A histidine near the end of a helix, able both to hydrogen bond and to offer a flat ring for packing, was the most distinctive residue of this site. The target was a phage tail assembly chaperone-like domain-containing protein from Azospirillum, and the binder was an antibody Fv. All structures and binding outcomes here were computed predictions, not measurements.

Target sequence: MRIKITGDWGSIKAEVARRLAETDRYMQPDFPLTEACRQALTAYRQALRDLNHTFTSPAEVVFPPQPTIEKVKA

Starting Fv, numbered sequentially along each chain: VH: QVQLVQSGAEVKKPGASVKVSCKASGYNITGHRMNWMRQAPGQGLEWMGWILQIVRKTTYADKFQGRVTFTLDTSISTAYMELSRLRSDDTAVYYCARGNSYRGYALDYWGQGTLVTVSS VL: DVVMTQSPLSLPVTLGQPASISCRSSQSLLSDKGNTYLHWYLQKPGQSPQLLIYLVSNRASGVPDRFSGSGSGTDFTLKISRVEAEDVGVYYCMQAIGPPSTFGQGTKLEIK

This is the structural model for those sequences.
């Protein structure tokens, strides 16, 4: 399944919101992420929030890759 | 604790290149802009550009375009600034600093600075 | 490029007295999202710059409340209500609304 992201800021913002929502539950304090994964998710979400300042044109936007979720295990 | 630690002072001849390192700890270096500034002796701060690795974007001030390259080695959390075709007016202290997008890209943590002296 | 102009460039102040530093930008620093991208830094003698105020008026962590920032659009002010010896150094305003980011020339604060 491939989502087409058009070259306009409205579509970019909608995709950012979707990706943030998909990862919200992993940011809860009691979710058992490895420290490396927590830092990667924080960086990923930061880059998403930053896209409209990082790129001057929506056509040039590059989305950060979503990290693989890694949990701490007993 | 966020910390940026830079490589030591360098003395270079005109025409050479210099590569300054900036090792980050306490955060994921790939998801924040790493800015580079310089400060000539007795002068103000000058912005050189930034790199944001997670989306493979670099931005250079026009003055340095073509002479400066920013890179990251994510395996050792280290940013690099390489400046080529050095001249005497490139003598300055070079700083790395983290841009914080939650704070309007304010430079919230700075390295200690690296003096680069270019002399014949 | 956005030009940032500070005044004064040299600011001798009596210990315990207030100080005020002006910064003017050649273009508005207000974005369409409502943020104003103006930041202040202090570089103490022999040290790297440190963030004092971000987004016009927000103090960075650990910055005493005698420091305050204000302004809008193109005109900004940093105030120190009572200058202490540790406040000596060079103050820079910076815009981050778009590349290239630019700094003011710096204001050297000294105790007279």
């Amino acid at each position: 399944m491939r989502i087409k992201i058009t070259g306009d800021w409205g579509s970019i913002k909608a995709e950012v919101a979707r990706r943030l929502a998909e990862t919200d539950r992993y940011m809860q304090p009691d979710f058992p992420l490895t420290e490396a994964c927590r830092q990667a998710l924080t960086a990923y979400r930061q880059a998403l929030r930053d896209l409209n300042h990082t790129f001057t044109s929506p056509a040039e936007v590059v989305f950060p890759p979503q990290p693989t979720i890694e949990k701490v295990k007993a | 604790q966020v910390q940026l630690v830079q490589s030591g002072a360098e003395v270079k001849k005109p025409g050479a290149s210099v590569k300054v390192s900036c090792k980050a700890s306490g955060y994921n270096i790939t998801g924040h802009r790493m800015n580079w500034m310089r400060q000539a002796p007795g002068q103000g701060l000058e912005w050189m550009g930034w790199i944001l690795q997670i989306v493979r974007k670099t931005t250079y001030a026009d003055k340095f375009q073509g002479r400066v390259t920013f890179t990251l080695d994510t395996s050792i959390s280290t940013a690099y600034m390489e400046l080529s075709r050095l001249r005497s007016d490139d003598t300055a202290v070079y700083y790395c600093a983290r841009g914080n997008s939650y704070r309007g890209y304010a430079l919230d943590y700075w390295g200690q600075g690296t003096l680069v002296t270019v002399s014949s | 490029d956005v030009v940032m102009t500070q005044s004064p460039l040299s600011l001798p102040v009596t210990l315990g007295q207030p100080a005020s530093i002006s910064c003017r930008s050649s273009q508005s620093l207000l974005s369409d999202k409502g943020n104003t991208y103006l930041h202040w830094y202090l570089q103490k003698p022999g040290q790297s710059p440190q963030l004092l105020i971000y987004l016009v008026s927000n103090r960075a962590s650990g910055v005493p409340d005698r420091f305050s920032g204000s302004g809008s659009g193109t005109d900004f002010t940093l105030k120190i209500s009572r200058v202490e010896a540790e406040d000596v150094g060079v103050y820079y305003c910076m815009q981050a609304i778009g590349p290239p980011s630019t700094f003011g020339q710096g204001t050297k604060l000294e105790i007279k």

At the start, VH R33 formed a salt bridge with target D50 and bonded to the backbone of that histidine, H53. CDR-H2 covered a largely nonpolar target patch around A47, F55 and P64, while CDR-H3 lay against target Q46, R49, D50 and H53.

The first variant, K to Q at VH position 57, came out behind in the prediction. Lysine had rested on target T54 and F55. With glutamine the complex could not be modelled reliably, so no new contacts explained the loss, and the starting design remained the incumbent.

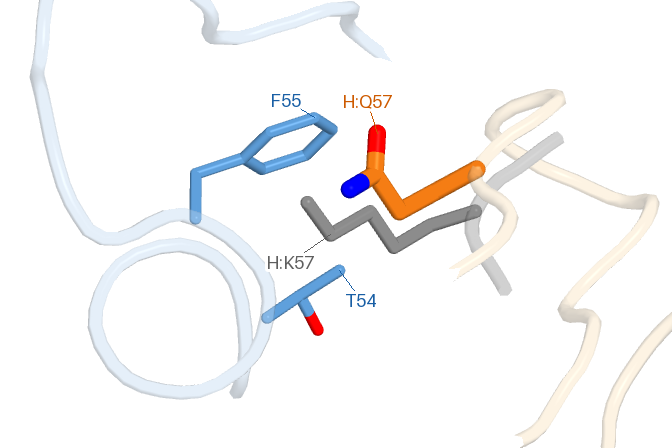
K to Q at VH 57 beside target T54 and F55, with the old side chain gray, the new one orange and the target residues blue. These views use one predicted model apiece and draw its polar contacts as dashes; the text follows the consensus of the predictions, so the two can differ.

Pairing S to Y at VH position 101 with A to S at VL position 96 was favored by the calculation, and both changes were kept. Tyrosine still lay against target Q46 and D50 but lacked serine's hydrogen bond to Q46, while VL 96 had no lasting contact in either form. VH N28 also left target Q39 and A43, and VH Y102 lost its bond to target R49, so the contacts did not account for the gain.

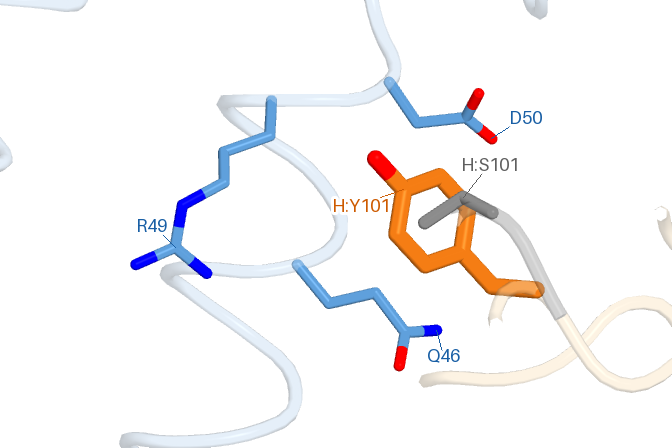
S to Y at VH 101, with target Q46, R49 and D50.

I to S at VH position 54 plus Y to D at VH position 101 was predicted to be severely damaging. No dependable binding geometry emerged. Isoleucine had covered target A43, A47 and P64, a poor setting for a small polar group, and aspartate would have put negative charge near target D50. Either could have been responsible.

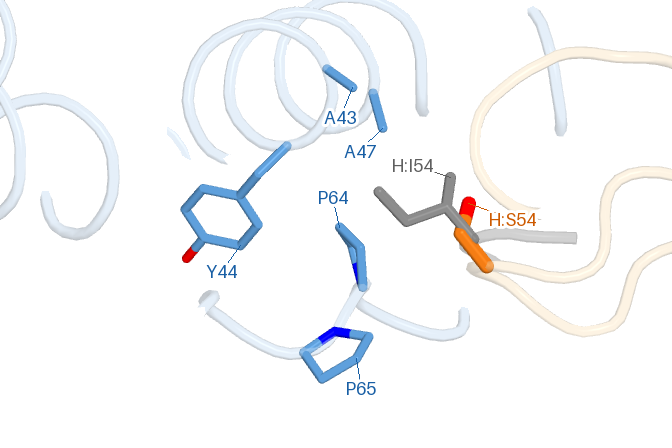
I to S at VH 54, with target A43, A47 and P64.

With three VH changes, I to L at position 54, Y to F at 101 and Y to P at 105, the modelled interface deteriorated. Leucine kept isoleucine's partners, but F101 held only target Q46, and proline gave up the packing and hydrogen bond to target D50. Losing the aromatic ring at 105 was a plausible cause, though it was not isolated.

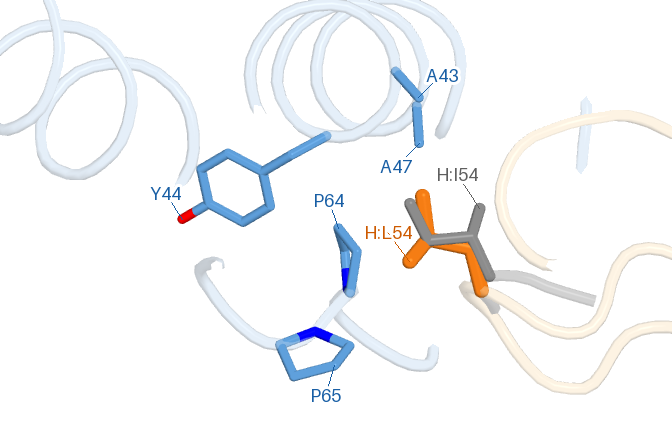
I to L at VH 54, near target A43, A47 and P64.

After S to R at VL position 31 and I to V at VL position 97, predicted affinity was higher, making this the new incumbent. Neither position had held the target before. Now arginine reached the backbone of target N52 and both bonded to and lay against H53, while the V97 backbone also bonded to H53. Recruiting VL around the histidine probably helped, although the shares of the two changes were unknown.

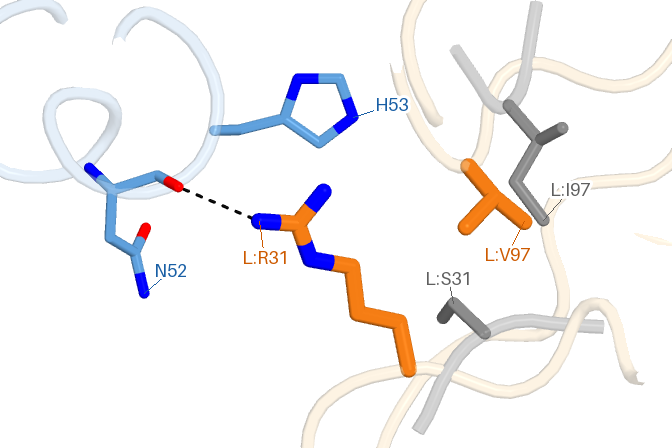
S to R at VL 31 and I to V at VL 97, with target N52 and H53.

Y to P at VH position 102 was predicted to be tolerated, without displacing the incumbent. Tyrosine had only grazed target Q46, whereas proline settled against it. VH Y101 gained target R49, but the VH G31 backbone lost its bond to target Q46, suggesting an even trade.

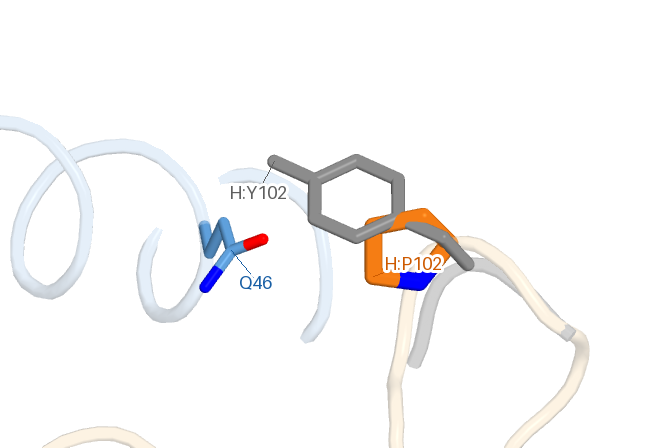
Y to P at VH 102, beside target Q46.

V to L at VH position 55 with Y to S at VH position 101 came out about level in the prediction and was not retained. Leucine added target A47, L51 and T54 to valine's F55 and P64, and S101 replaced ring packing with a backbone bond to target Q46. Losses elsewhere, including the salt bridge from VH R33 to target D50, may have offset the wider coverage.

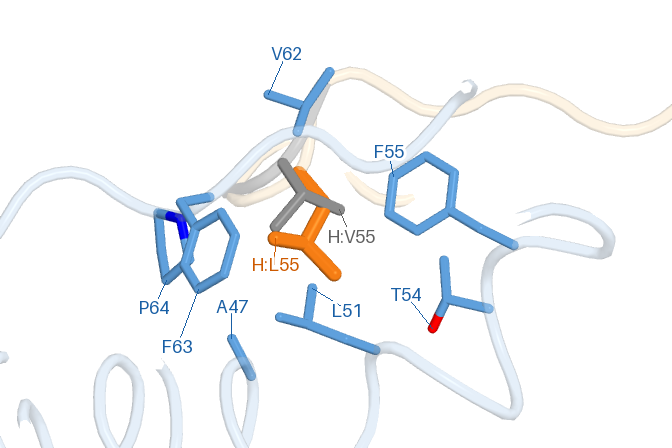
V to L at VH 55, among target A47, L51, T54, F55 and P64.

Combining G to D at VH position 31, V to L at VH 55 and Y to F at VH 105 was strongly disfavored by the calculation. The Fv could not be placed with confidence. The glycine backbone had bonded to target Q46, and tyrosine to target D50. Since leucine had just been tolerated, the added charge, the missing hydroxyl or the combination seemed likelier causes.

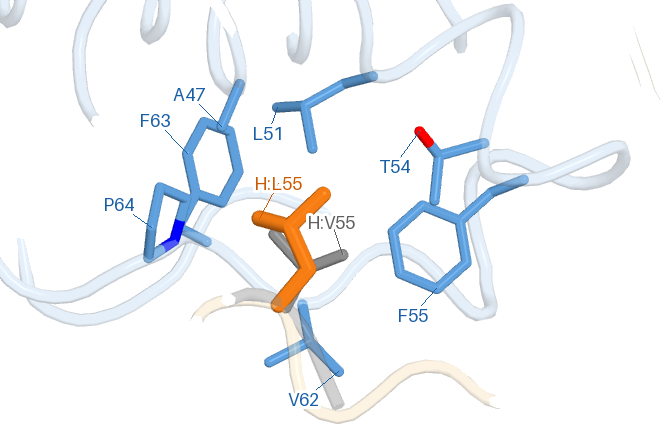
V to L at VH 55, with target F55, V62 and P64.

R to Y at VH position 33 and Y to W at VH position 102 together came out far behind in the prediction. Tyrosine still bonded to target T54 and leaned on H53, but lost arginine's salt bridge to D50 and hydrogen bond to H53. Tryptophan merely skimmed target Q46 and R49, so its bulk probably offered little in return.

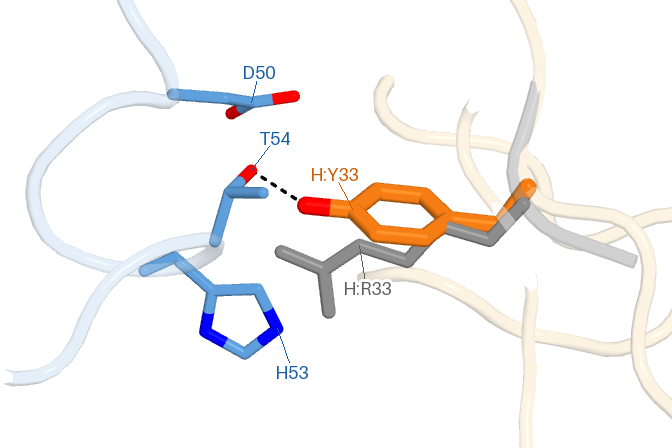
R to Y at VH 33, with target D50, H53 and T54.

A variant carrying I to L at VH position 54, Y to S at VH 101 and Y to F at VH 105 came out ahead in the prediction and became the incumbent. Leucine kept target A43, A47 and P64, serine only brushed Q46 and D50, and phenylalanine stayed against D50 and H53 without tyrosine's hydrogen bond. VH V55 gained target V62 and VH Y102 gained target T42, while the VH R33 salt bridge disappeared. Polar bonds to D50 were apparently dispensable. This also made aspartate at VH 31 the likelier problem in the earlier F105 variant.

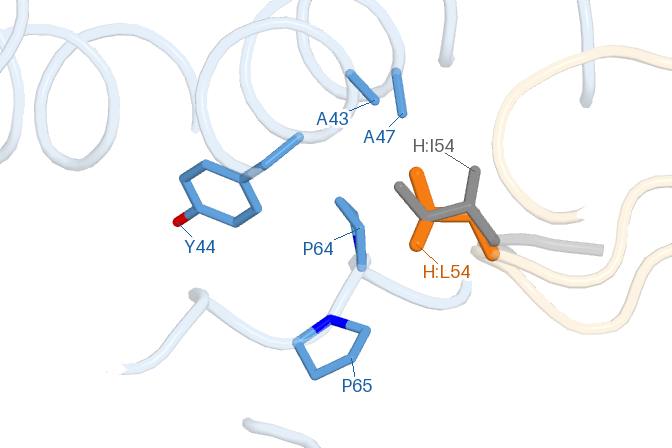
I to L at VH 54, against target A43, A47 and P64.

With R to K at VH position 33 and R to G at VH position 56, predicted affinity was lower. Lysine preserved the bonds to target H53 and T54, and glycine removed a positive charge near target R2. However, VH Y102 left target T42 and VL Y37 left target H53, which may have outweighed the reduced repulsion.

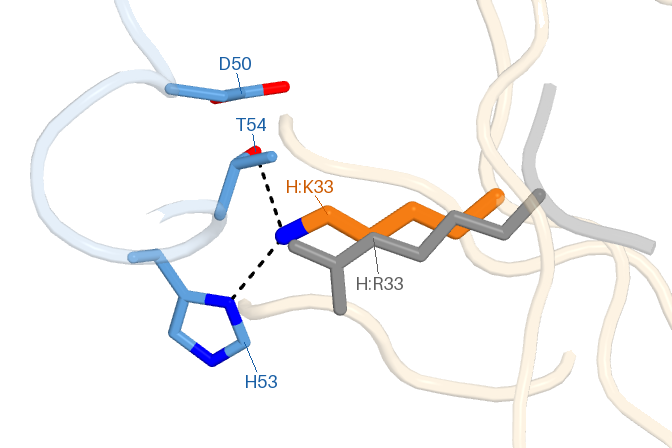
R to K at VH 33, with target D50, H53 and T54.

R to N at VH position 56 plus R to D at VL position 31 was disfavored by the calculation. Asparagine removed the like charge near target R2 but found no stable partner. Aspartate engaged target H53 yet lacked arginine's bond to the N52 backbone. That shorter reach may have been costly, along with VH R33 losing its bond to target T54 and VH V55 leaving target V62.

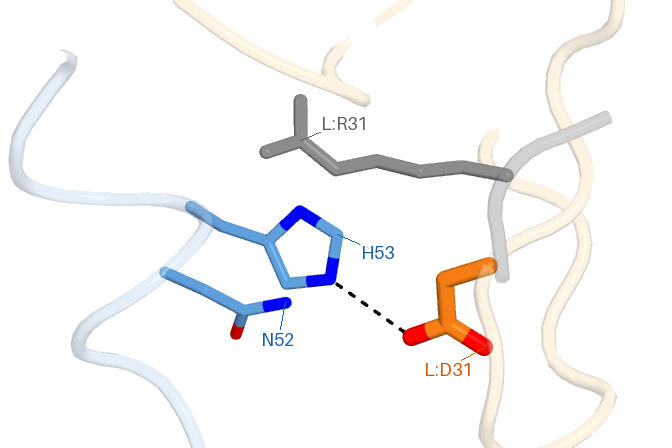
R to D at VL 31, with target N52 and H53.

G to W at VH position 31 was predicted to be advantageous and was carried forward. Glycine had scarcely reached target A43, whereas tryptophan spread over Q39, A40 and A43, and VH L54 gave up A43. As the sole change, tryptophan earned the credit, probably because the small alanines left room for a broad nonpolar ring against the helix.

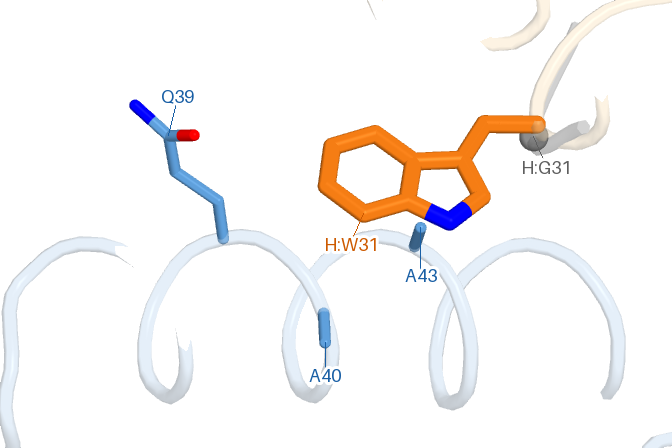
G to W at VH 31, with target Q39, A40 and A43.

After V to A at VH position 55, R to N at VH 56 and Y to D at VL 37, the modelled interface deteriorated sharply. Alanine retained target F55 but lost V62 and P64, asparagine only grazed target R2, and aspartate hardly reached target H53, where tyrosine had rested. Thinner packing in two places was the likely explanation.

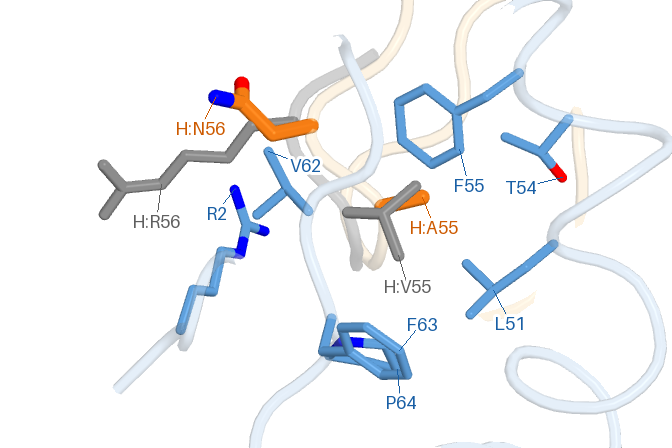
V to A at VH 55 and R to N at VH 56, with target R2, F55, V62 and P64.

K to N at VH position 57 left predicted affinity about the same, so the incumbent stood. Asparagine lay against target T54 and F55 as lysine had. The contacts did not show why glutamine had fared worse in the starting design.

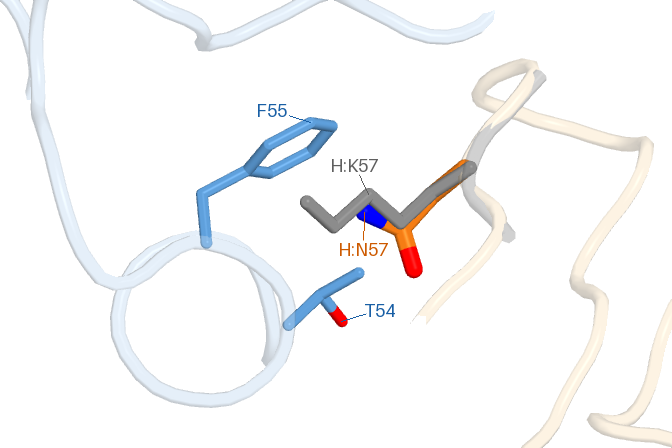
K to N at VH 57, beside target T54 and F55.

K to R at VH position 57 was roughly neutral in the calculation and was not kept. Arginine preserved the packing and added a bond to the target T54 backbone and a salt bridge with target E60. Such bonds compete with water, which may have limited their value.

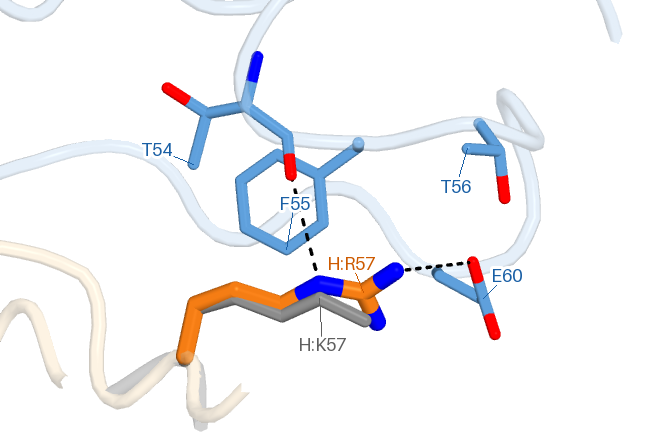
K to R at VH 57, with target T54, F55 and E60.

S to G at VH position 101 with Y to N at VL position 37 was predicted to be highly damaging. Glycine made a backbone bond to target Q46, which serine had only brushed, but asparagine lost tyrosine's hold on target H53. VL R31 also lost its bond to target N52, as it had with aspartate at VL 37. Both results suggested that the ring mattered, though neither isolated it.

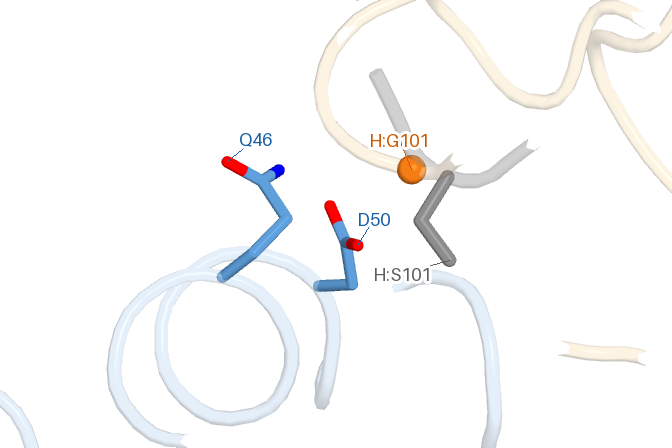
S to G at VH 101, with target Q46 and D50.

The best design overall, far ahead of the start in the prediction, carried VH W31, L54 and F105 with VL R31, S96 and V97: VH: QVQLVQSGAEVKKPGASVKVSCKASGYNITWHRMNWMRQAPGQGLEWMGWILQLVRKTTYADKFQGRVTFTLDTSISTAYMELSRLRSDDTAVYYCARGNSYRGFALDYWGQGTLVTVSS VL: DVVMTQSPLSLPVTLGQPASISCRSSQSLLRDKGNTYLHWYLQKPGQSPQLLIYLVSNRASGVPDRFSGSGSGTDFTLKISRVEAEDVGVYYCMQSVGPPSTFGQGTKLEIK

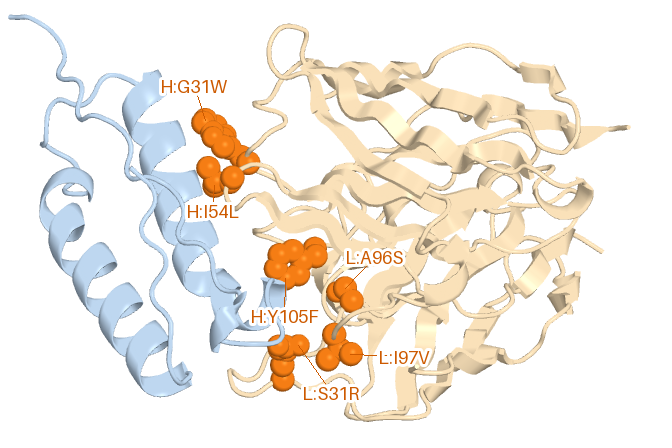
The final complex, with the target pale blue, the binder pale orange and side chains differing from the start as orange spheres.

For this target, the predictions favored broad nonpolar coverage: tryptophan at VH 31 over target A40 and A43, and branched aliphatic residues at VH 54 and 55 around target A47, F55 and P64. They also favored surrounding target H53 with aromatic rings at VH 105 and VL 37, arginines at VH 33 and VL 31, and backbone bonds from VL 96 and 97. VH 57, 101 and 102 allowed some variety. Judging from combined changes, they disfavored shrinking VH 54 or 55, removing those rings, replacing those arginines, or introducing aspartate at the interface.